Editing a nanobody against a tetratricopeptide repeat protein

The target is a tetratricopeptide repeat protein from Vibrionaceae, possibly one domain of it.

Target sequence: MLRSKDIELLLVHAALQVQYQKPEHAISILDAVLEIEPQHKEAMQTLAVACLQSGRYTRAIEVCEHLLKSDLHPDSAGLWFCLSQARWKQNDVDGARQAHRRYLQSLNSESHE

Starting nanobody, numbered sequentially along the chain: EVQLVESGGGVVQPGRSLRLSCAASGFTLSDYWMHWVRQAPGKGLEWIGNIYYDGGTDYNPSLKSLVTISRDDSTNTLYLQMNSLRAEDTAIYYCARPSTQFDLYRFRPKRSWGKGTLVTVSS

Structure prediction before any mutation:
């Protein structure tokens, strides 16, 4: 049985795989984490980036939309960016531009901080 | 190596127009959504606008009537046309490229920036 510390270690490993451009390895780790904790926010965020990097755009959209609906996200800039990129790759240009405008709005809020 | 070099800044009189350039190397401009931003003395960054893969643009609503972003793919150069310049347009102007690389702590795409080009609007 995995504990909170084990999940944190797995998330660090998944983040490193993303940083080293190994998104398929990251997805494998994150799938295991999410099987244990299906609503783990950081795992889903990292999964969205890994899916974007690996060209799994449908899955990236699903994860981003799920996270955005949850209201667990005080900072949504990264989700809007991922969503915008994935939607464009799926030929939803209008949806991609709408997400991108939301990304830019989120950055303006950050620049005040 | 990714490089962005802004140019075309200088001292201009109010009411005049100015075109800024951003020469890109190490990547193809049309493969990225490119941005213009500026920073006035003592202020934060202000987003001016962006250009998408297909050449479409979005602008900061407060600047929309004054600016135009364009791209020349044959020279890999991004442009910012500014009209009816005012003293408050005095700023360092930057072009920026969001990356697919993420800062996972902040959960943001990283950005590549140039050193900027200074525009001073003064009579």
């Amino acid at each position: 049985m995995l504990r909170s510390k084990d999940i944190e270690l797995l998330l660090v490993h998944a983040a490193l795989q993303v940083q080293y451009q190994k998104p398929e390895h990251a997805i494998s780790i994150l799938d295991a984490v999410l099987e244990i904790e299906p609503q783990h926010k950081e795992a889903m965020q990292t999964l969205a980036v890994a899916c974007l990097q690996s060209g799994r755009y449908t899955r990236a959209i699903e994860v981003c939309e799920h996270l955005l609906k949850s209201d667990l996200h005080p900072d949504s800039a990264g989700l809007w960016f991922c969503l915008s990129q994935a939607r464009w790759k799926q030929n939803d240009v209008d949806g991609a531009r709408q997400a991108h405008r939301r990304y830019l709005q989120s950055l303006n809020s950050e620049s005040h901080e | 190596e990714v490089q962005l070099v802004e140019s075309g800044g200088g001292v201009v009189q109010p009411g005049r127009s100015l075109r800024l350039s951003c020469a890109a190397s190490g990547f193809t401009l049309s493969d990225y959504w490119m941005h213009w931003v500026r920073q006035a003395p003592g202020k934060g960054l202000e987003w001016i606008g962006n250009i998408y893969y297909d050449g479409g643009t979005d602008y900061n609503p407060s600047l929309k009537s004054l600016v135009t972003i364009s791209r020349d793919d044959s020279t890999n150069t991004l442009y910012l046309q500014m009209n009816s310049l005012r003293a408050e347009d005095t700023a360092i102007y930057y072009c920026a490229r969001p990356s697919t690389q993420f800062d996972l702590y902040r959960f943001r795409p990283k950005r590549s920036w140039g050193k900027g080009t200074l525009v001073t609007v003064s009579s």

Every structure and outcome here comes from calculation, and none has been measured in an experiment.

What happens when the binder's CDR3 takes P98L and Q101V? Computed binding is about the same, so the parent sequence stays. Leucine rests against target F81 as proline did, and valine gives up only glancing contact with target Q19 and Q21. Elsewhere, binder T100 reaches target Q85, while hydrogen bonds to target H100 and G78 disappear.

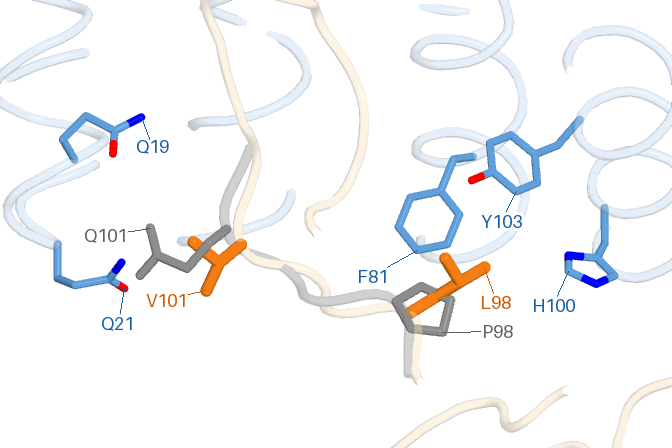
P98L and Q101V, with old side chains in gray, new ones in orange, and target residues including Q19, Q21 and F81 in blue. Each close-up shows one of several predicted models, with close polar atoms joined by dashes; the text follows the consensus of the predictions, so the two can differ.

How about Y53F in CDR2 with F102S in CDR3? This mutant is predicted to bind far worse and cannot be placed reliably. Y53F removes the hydroxyl available to bond with target Q85. F102S removes a ring lying across target V49, G78, F81 and C82, a nonpolar patch that a small polar serine probably covers poorly.

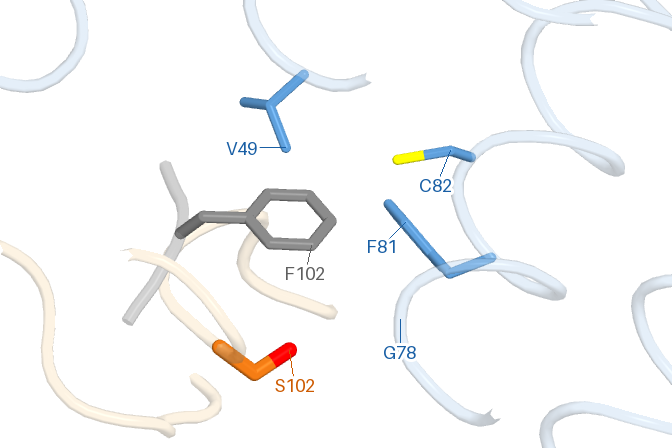
F102S laid onto the parent's pose, beside target V49, G78, F81 and C82.

What do two leucines, N50L in CDR2 and P109L in CDR3, bring? The calculation strongly disfavors them and settles on no clear binding mode. In the parent, binder N50 lies against target H100, and binder P109 against target F81 and Y103. Leucine may fit either site badly, or the loop may need proline's rigidity.

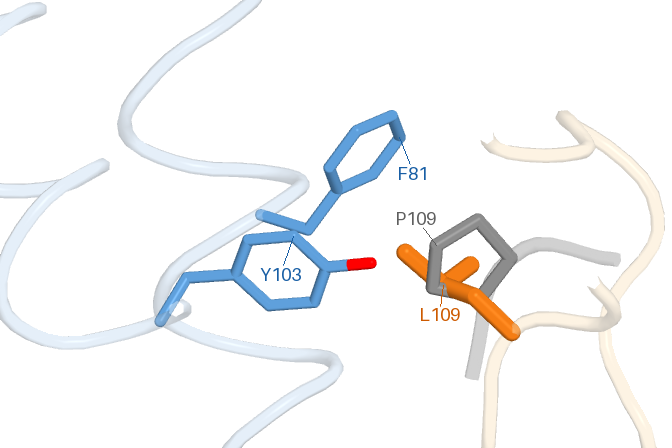
P109L with target F81 and Y103.

And if we make D58T in CDR2 and S99A in CDR3? Computed binding goes down sharply, leaving the mutant's position uncertain. Binder S99 only grazes target F81, whereas binder D58 forms salt bridges with target R97 and R101. Threonine is uncharged, so losing those bridges is the likelier cause.

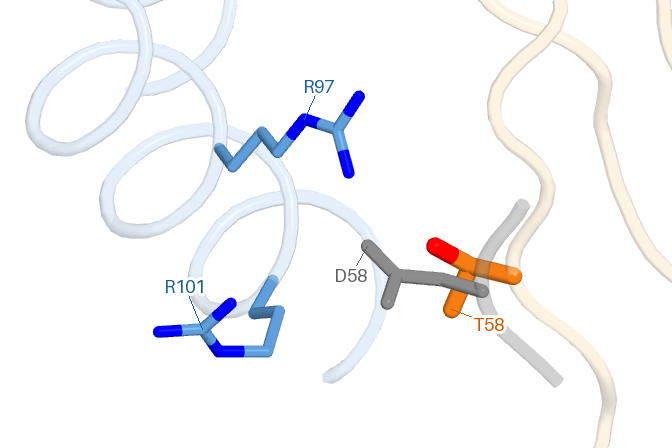
D58T beside target R97 and R101.

What follows from F102L and F107L, both in CDR3? The modelled interaction gets much weaker, with no dependable structure. The parent's rings share target V49 and G78, and binder F107 also covers target Q45 and L79. Leucine is still hydrophobic, which suggests that size or flatness matters in at least one position.

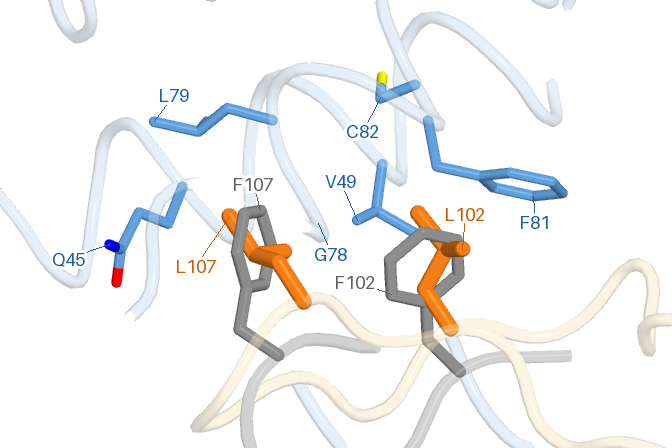
F102L and F107L among target Q45, V49, G78, L79, F81 and C82.

How do D58E and F107H fare? They are computed to be very unfavorable, and the new contacts cannot be trusted. Glutamate keeps the charge, but its extra length may misalign it with target R97 and R101. Histidine keeps a ring, but a smaller, more polar one that may suit target V49 and L79 less.

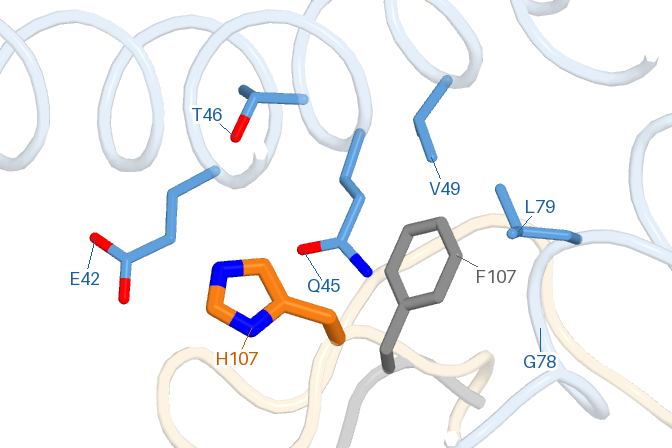
F107H with target Q45, V49, G78 and L79.

What about H35S in CDR1 and Y52P in CDR2? This mutant is predicted to bind worse. Binder position 35 makes little contact before or after. Binder Y52, however, leans on target W88, R97 and H100 and hydrogen-bonds to that histidine, while proline merely brushes R97, which probably explains the decline.

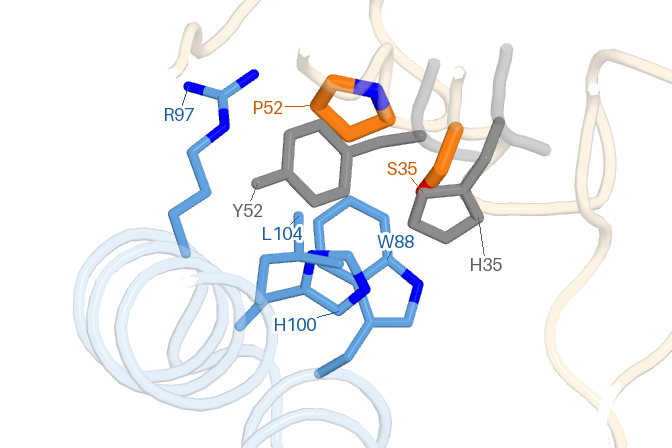
Y52P and H35S with target W88, R97, H100 and L104.

Where do Y53L and F107Y take us? Computed binding goes up, and this mutant becomes the parent sequence. Binder L53 stays against target W88 but loses the hydrogen bond to target Q85. Binder Y107 keeps the ring's contacts and trades a backbone bond with target G78 for a bond to the backbone of target Q45. Elsewhere, binder D58 settles against target R101, and binder P98 leaves target F81. Tyrosine may help by combining a broad ring with a hydroxyl, though neither edit is tested alone.

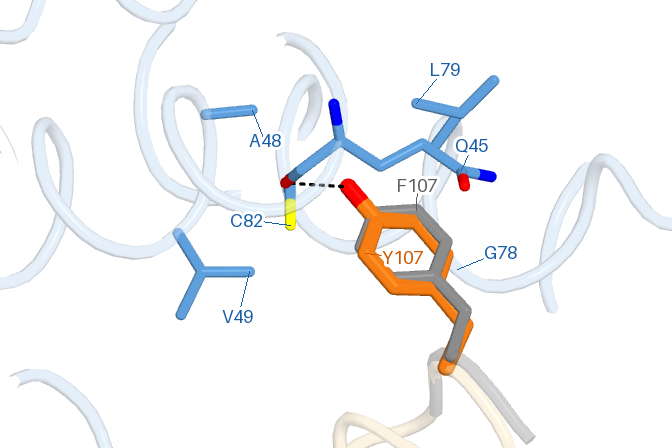
F107Y among target Q45, V49, G78 and L79.

What comes of D58Q and Y107S? The pair is heavily disfavored by the calculation, and no convincing complex emerges. Glutamine offers no charge to target R97 and R101, and serine keeps a hydroxyl without the ring that covers target V49 and L79. Either loss could be responsible.

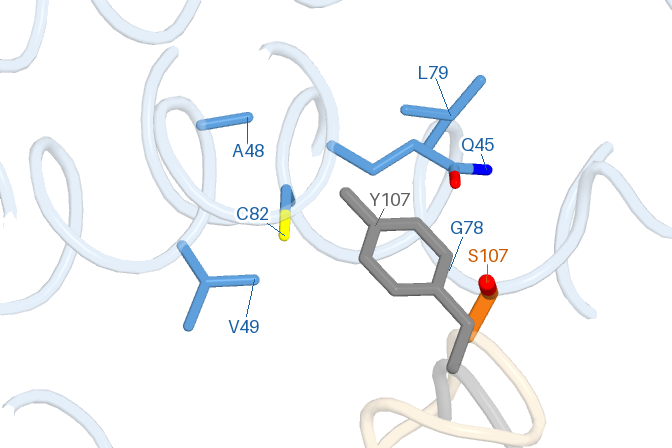
Y107S near target Q45, V49, G78 and L79.

How does CDR3 respond to P98E and R108M? The modelled interaction gets stronger, and both edits join the parent sequence. Binder E98 lies against target F81, where proline had lost steady contact. Methionine keeps arginine's contact with target L107 but gives up target A77 and a salt bridge to target E110. Binder R111 also gains a hydrogen bond to target Y103. A nonpolar side chain may suit the target's leucine, but the credit cannot be divided.

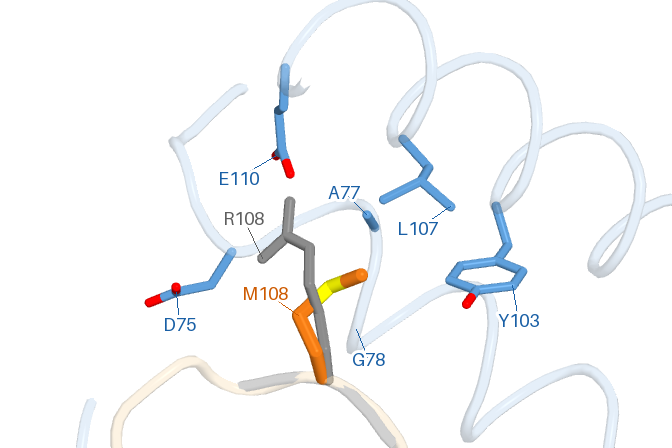
R108M with target A77, Y103, L107 and E110.

What would you expect from Y52I in CDR2 and R106Y in CDR3? The mutant is predicted to bind much worse. Isoleucine only skims target R97, abandoning target W88 and H100, and binder D58 loses its salt bridge to that arginine. Binder position 106 goes from faint contact with target D75 to nothing steady. As with Y52P, the missing tyrosine is the likelier cause.

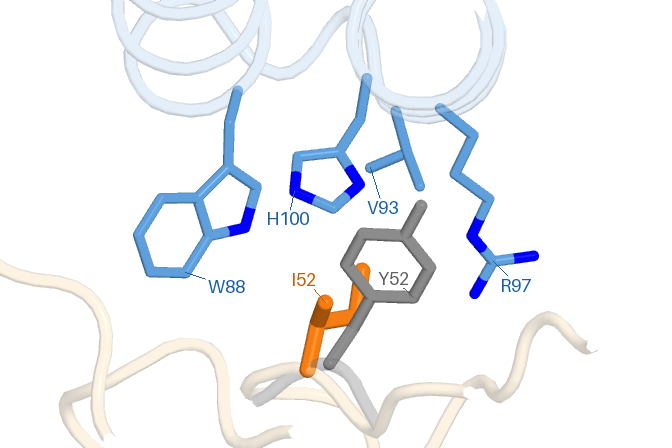
Y52I beside target W88, V93, R97 and H100.

And from D54W in CDR2 with R106N? Computed binding goes down steeply. Tryptophan keeps aspartate's contact with target W88 and adds target V93, while binder position 106 still just grazes target D75. Yet binder Y52 comes off target W88, and binder R111 loses its bond to target Y103. The bulky ring may gain contact at its neighbor's expense.

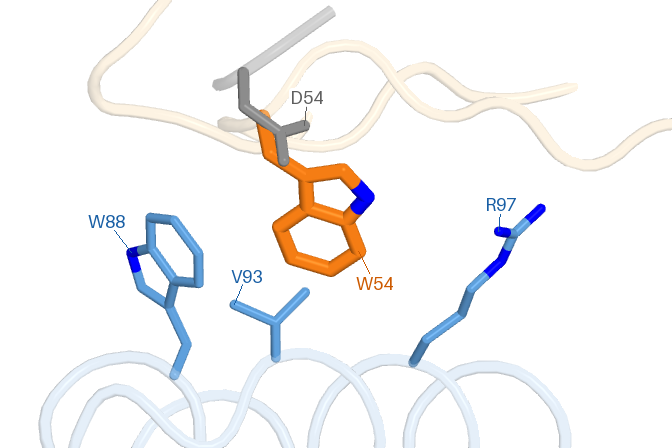
D54W with target W88, V93 and R97.

What if L53Y restores the original tyrosine, alongside Y107L? The combination is computed to be unfavorable. Binder Y53 regains its hydrogen bond to target Q85. Binder L107 still meets target Q45 and L79 and bonds to the backbone of target G78, but loses target V49, D75 and the Q45 hydrogen bond. The smaller footprint may outweigh the recovered bonds.

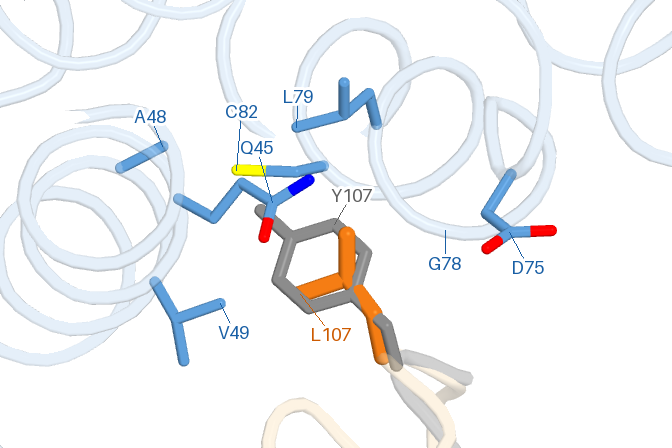
Y107L among target Q45, V49, D75, G78 and L79.

How does Y107L do with R106E instead? The modelled interaction gets weaker. Binder L107 now rests only on target Q45. Binder E106 finds no steady partner where arginine brushed target D75, and like charges could repel there. With two mutants sharing Y107L, suspicion falls on the missing ring.

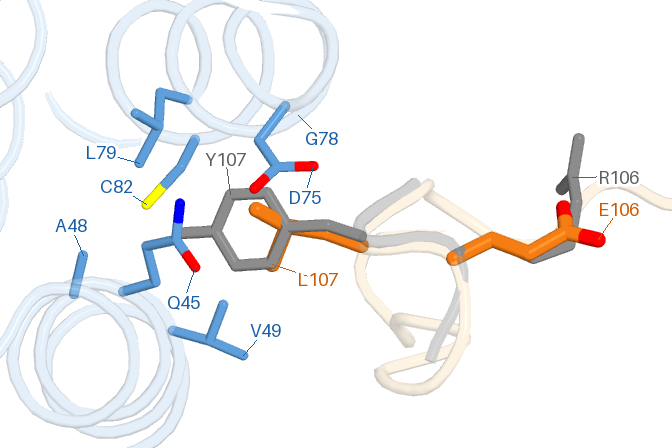
Y107L and R106E with target Q45, V49, D75 and L79.

What is the effect of W33S in CDR1 and L104V in CDR3? The calculation disfavors them by a wide margin. Binder W33 spans target S84, Q85, W88 and H100, whereas serine scarcely reaches the histidine. Valine keeps target A15 and V18 and adds a backbone hydrogen bond to target Q19, but loses target V49. Target R97 also switches from binder T57 and D58 to binder D54. New polar contacts apparently cannot replace the lost packing.

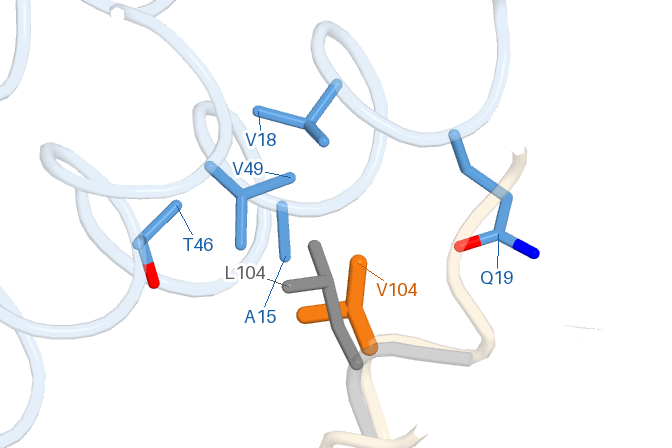
Binder L104V beside target A15, V18, Q19 and V49.

What do Y107V and P109L do together? The mutant is predicted to bind far worse. Neither new residue holds a steady contact, so tyrosine's hold around target V49 and L79 goes, as does proline's on target F81 and Y103. Binder L104 moves from target A15 and V18 to target Q45 and G78, suggesting that the loop shifts.

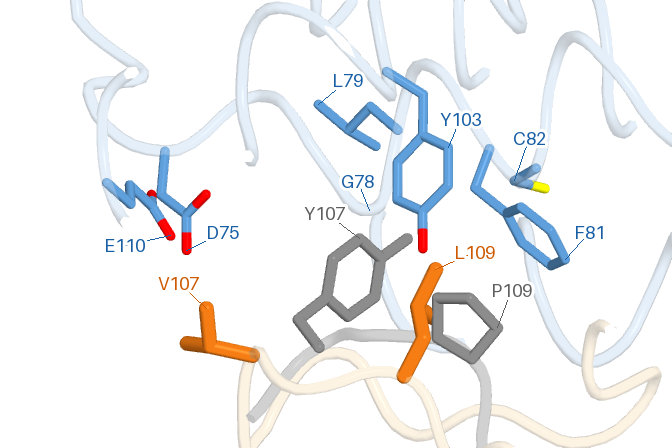
Y107V and P109L with target G78, L79, F81 and Y103.

How about R106Y with R111L in CDR3? Computed binding goes down. Binder Y106 hardly engages target D75, much like arginine, while leucine cannot make binder R111's hydrogen bond to target Y103. That loss plausibly outweighs the new contacts between binder E98 and target H100.

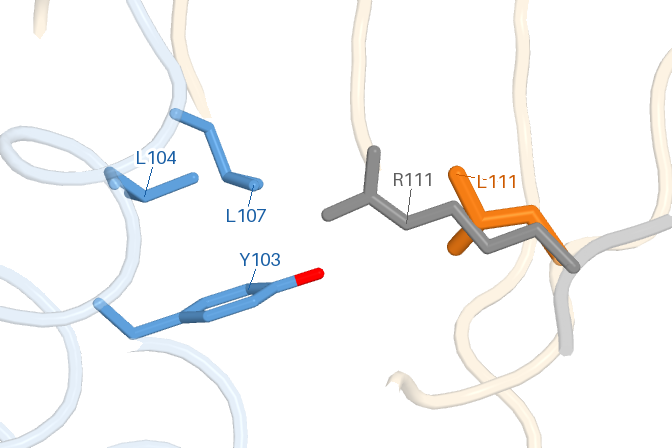
R111L near target Y103, L104 and L107.

The best design therefore carries Y53L, P98E, F107Y and R108M. It is predicted to bind better than the start, with moderate confidence in the modelled interface.

Final sequence: EVQLVESGGGVVQPGRSLRLSCAASGFTLSDYWMHWVRQAPGKGLEWIGNIYLDGGTDYNPSLKSLVTISRDDSTNTLYLQMNSLRAEDTAIYYCARESTQFDLYRYMPKRSWGKGTLVTVSS

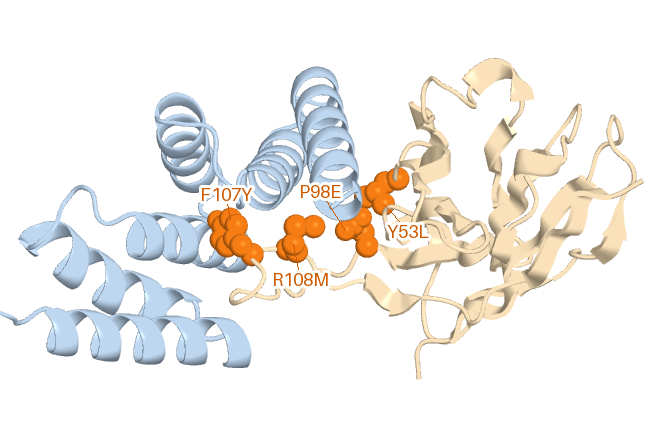
The whole final complex, with the target in pale blue, the binder in pale orange and the side chains that differ from the start as orange spheres.

So what does this target want from a binder? Since every edit comes paired, preferences at single positions are inferences. In CDR3, the predictions favor aromatic rings, F102 and Y107, over the nonpolar surface around target V49 and G78. Alongside them they favor binder L104 on target A15 and V18, binder P109 on target F81 and Y103, and a hydrogen-bonding arginine at binder position 111. Binder E98 and M108 are favored as a pair.

In the other loops, the predictions favor large rings, W33 and Y52, against target W88 and H100, with binder L53 beside them and the short acidic side chain of binder D58 facing target R97 and R101. They argue against shrinking these aromatics, replacing binder D58 or P109, and adding bulk at binder position 54.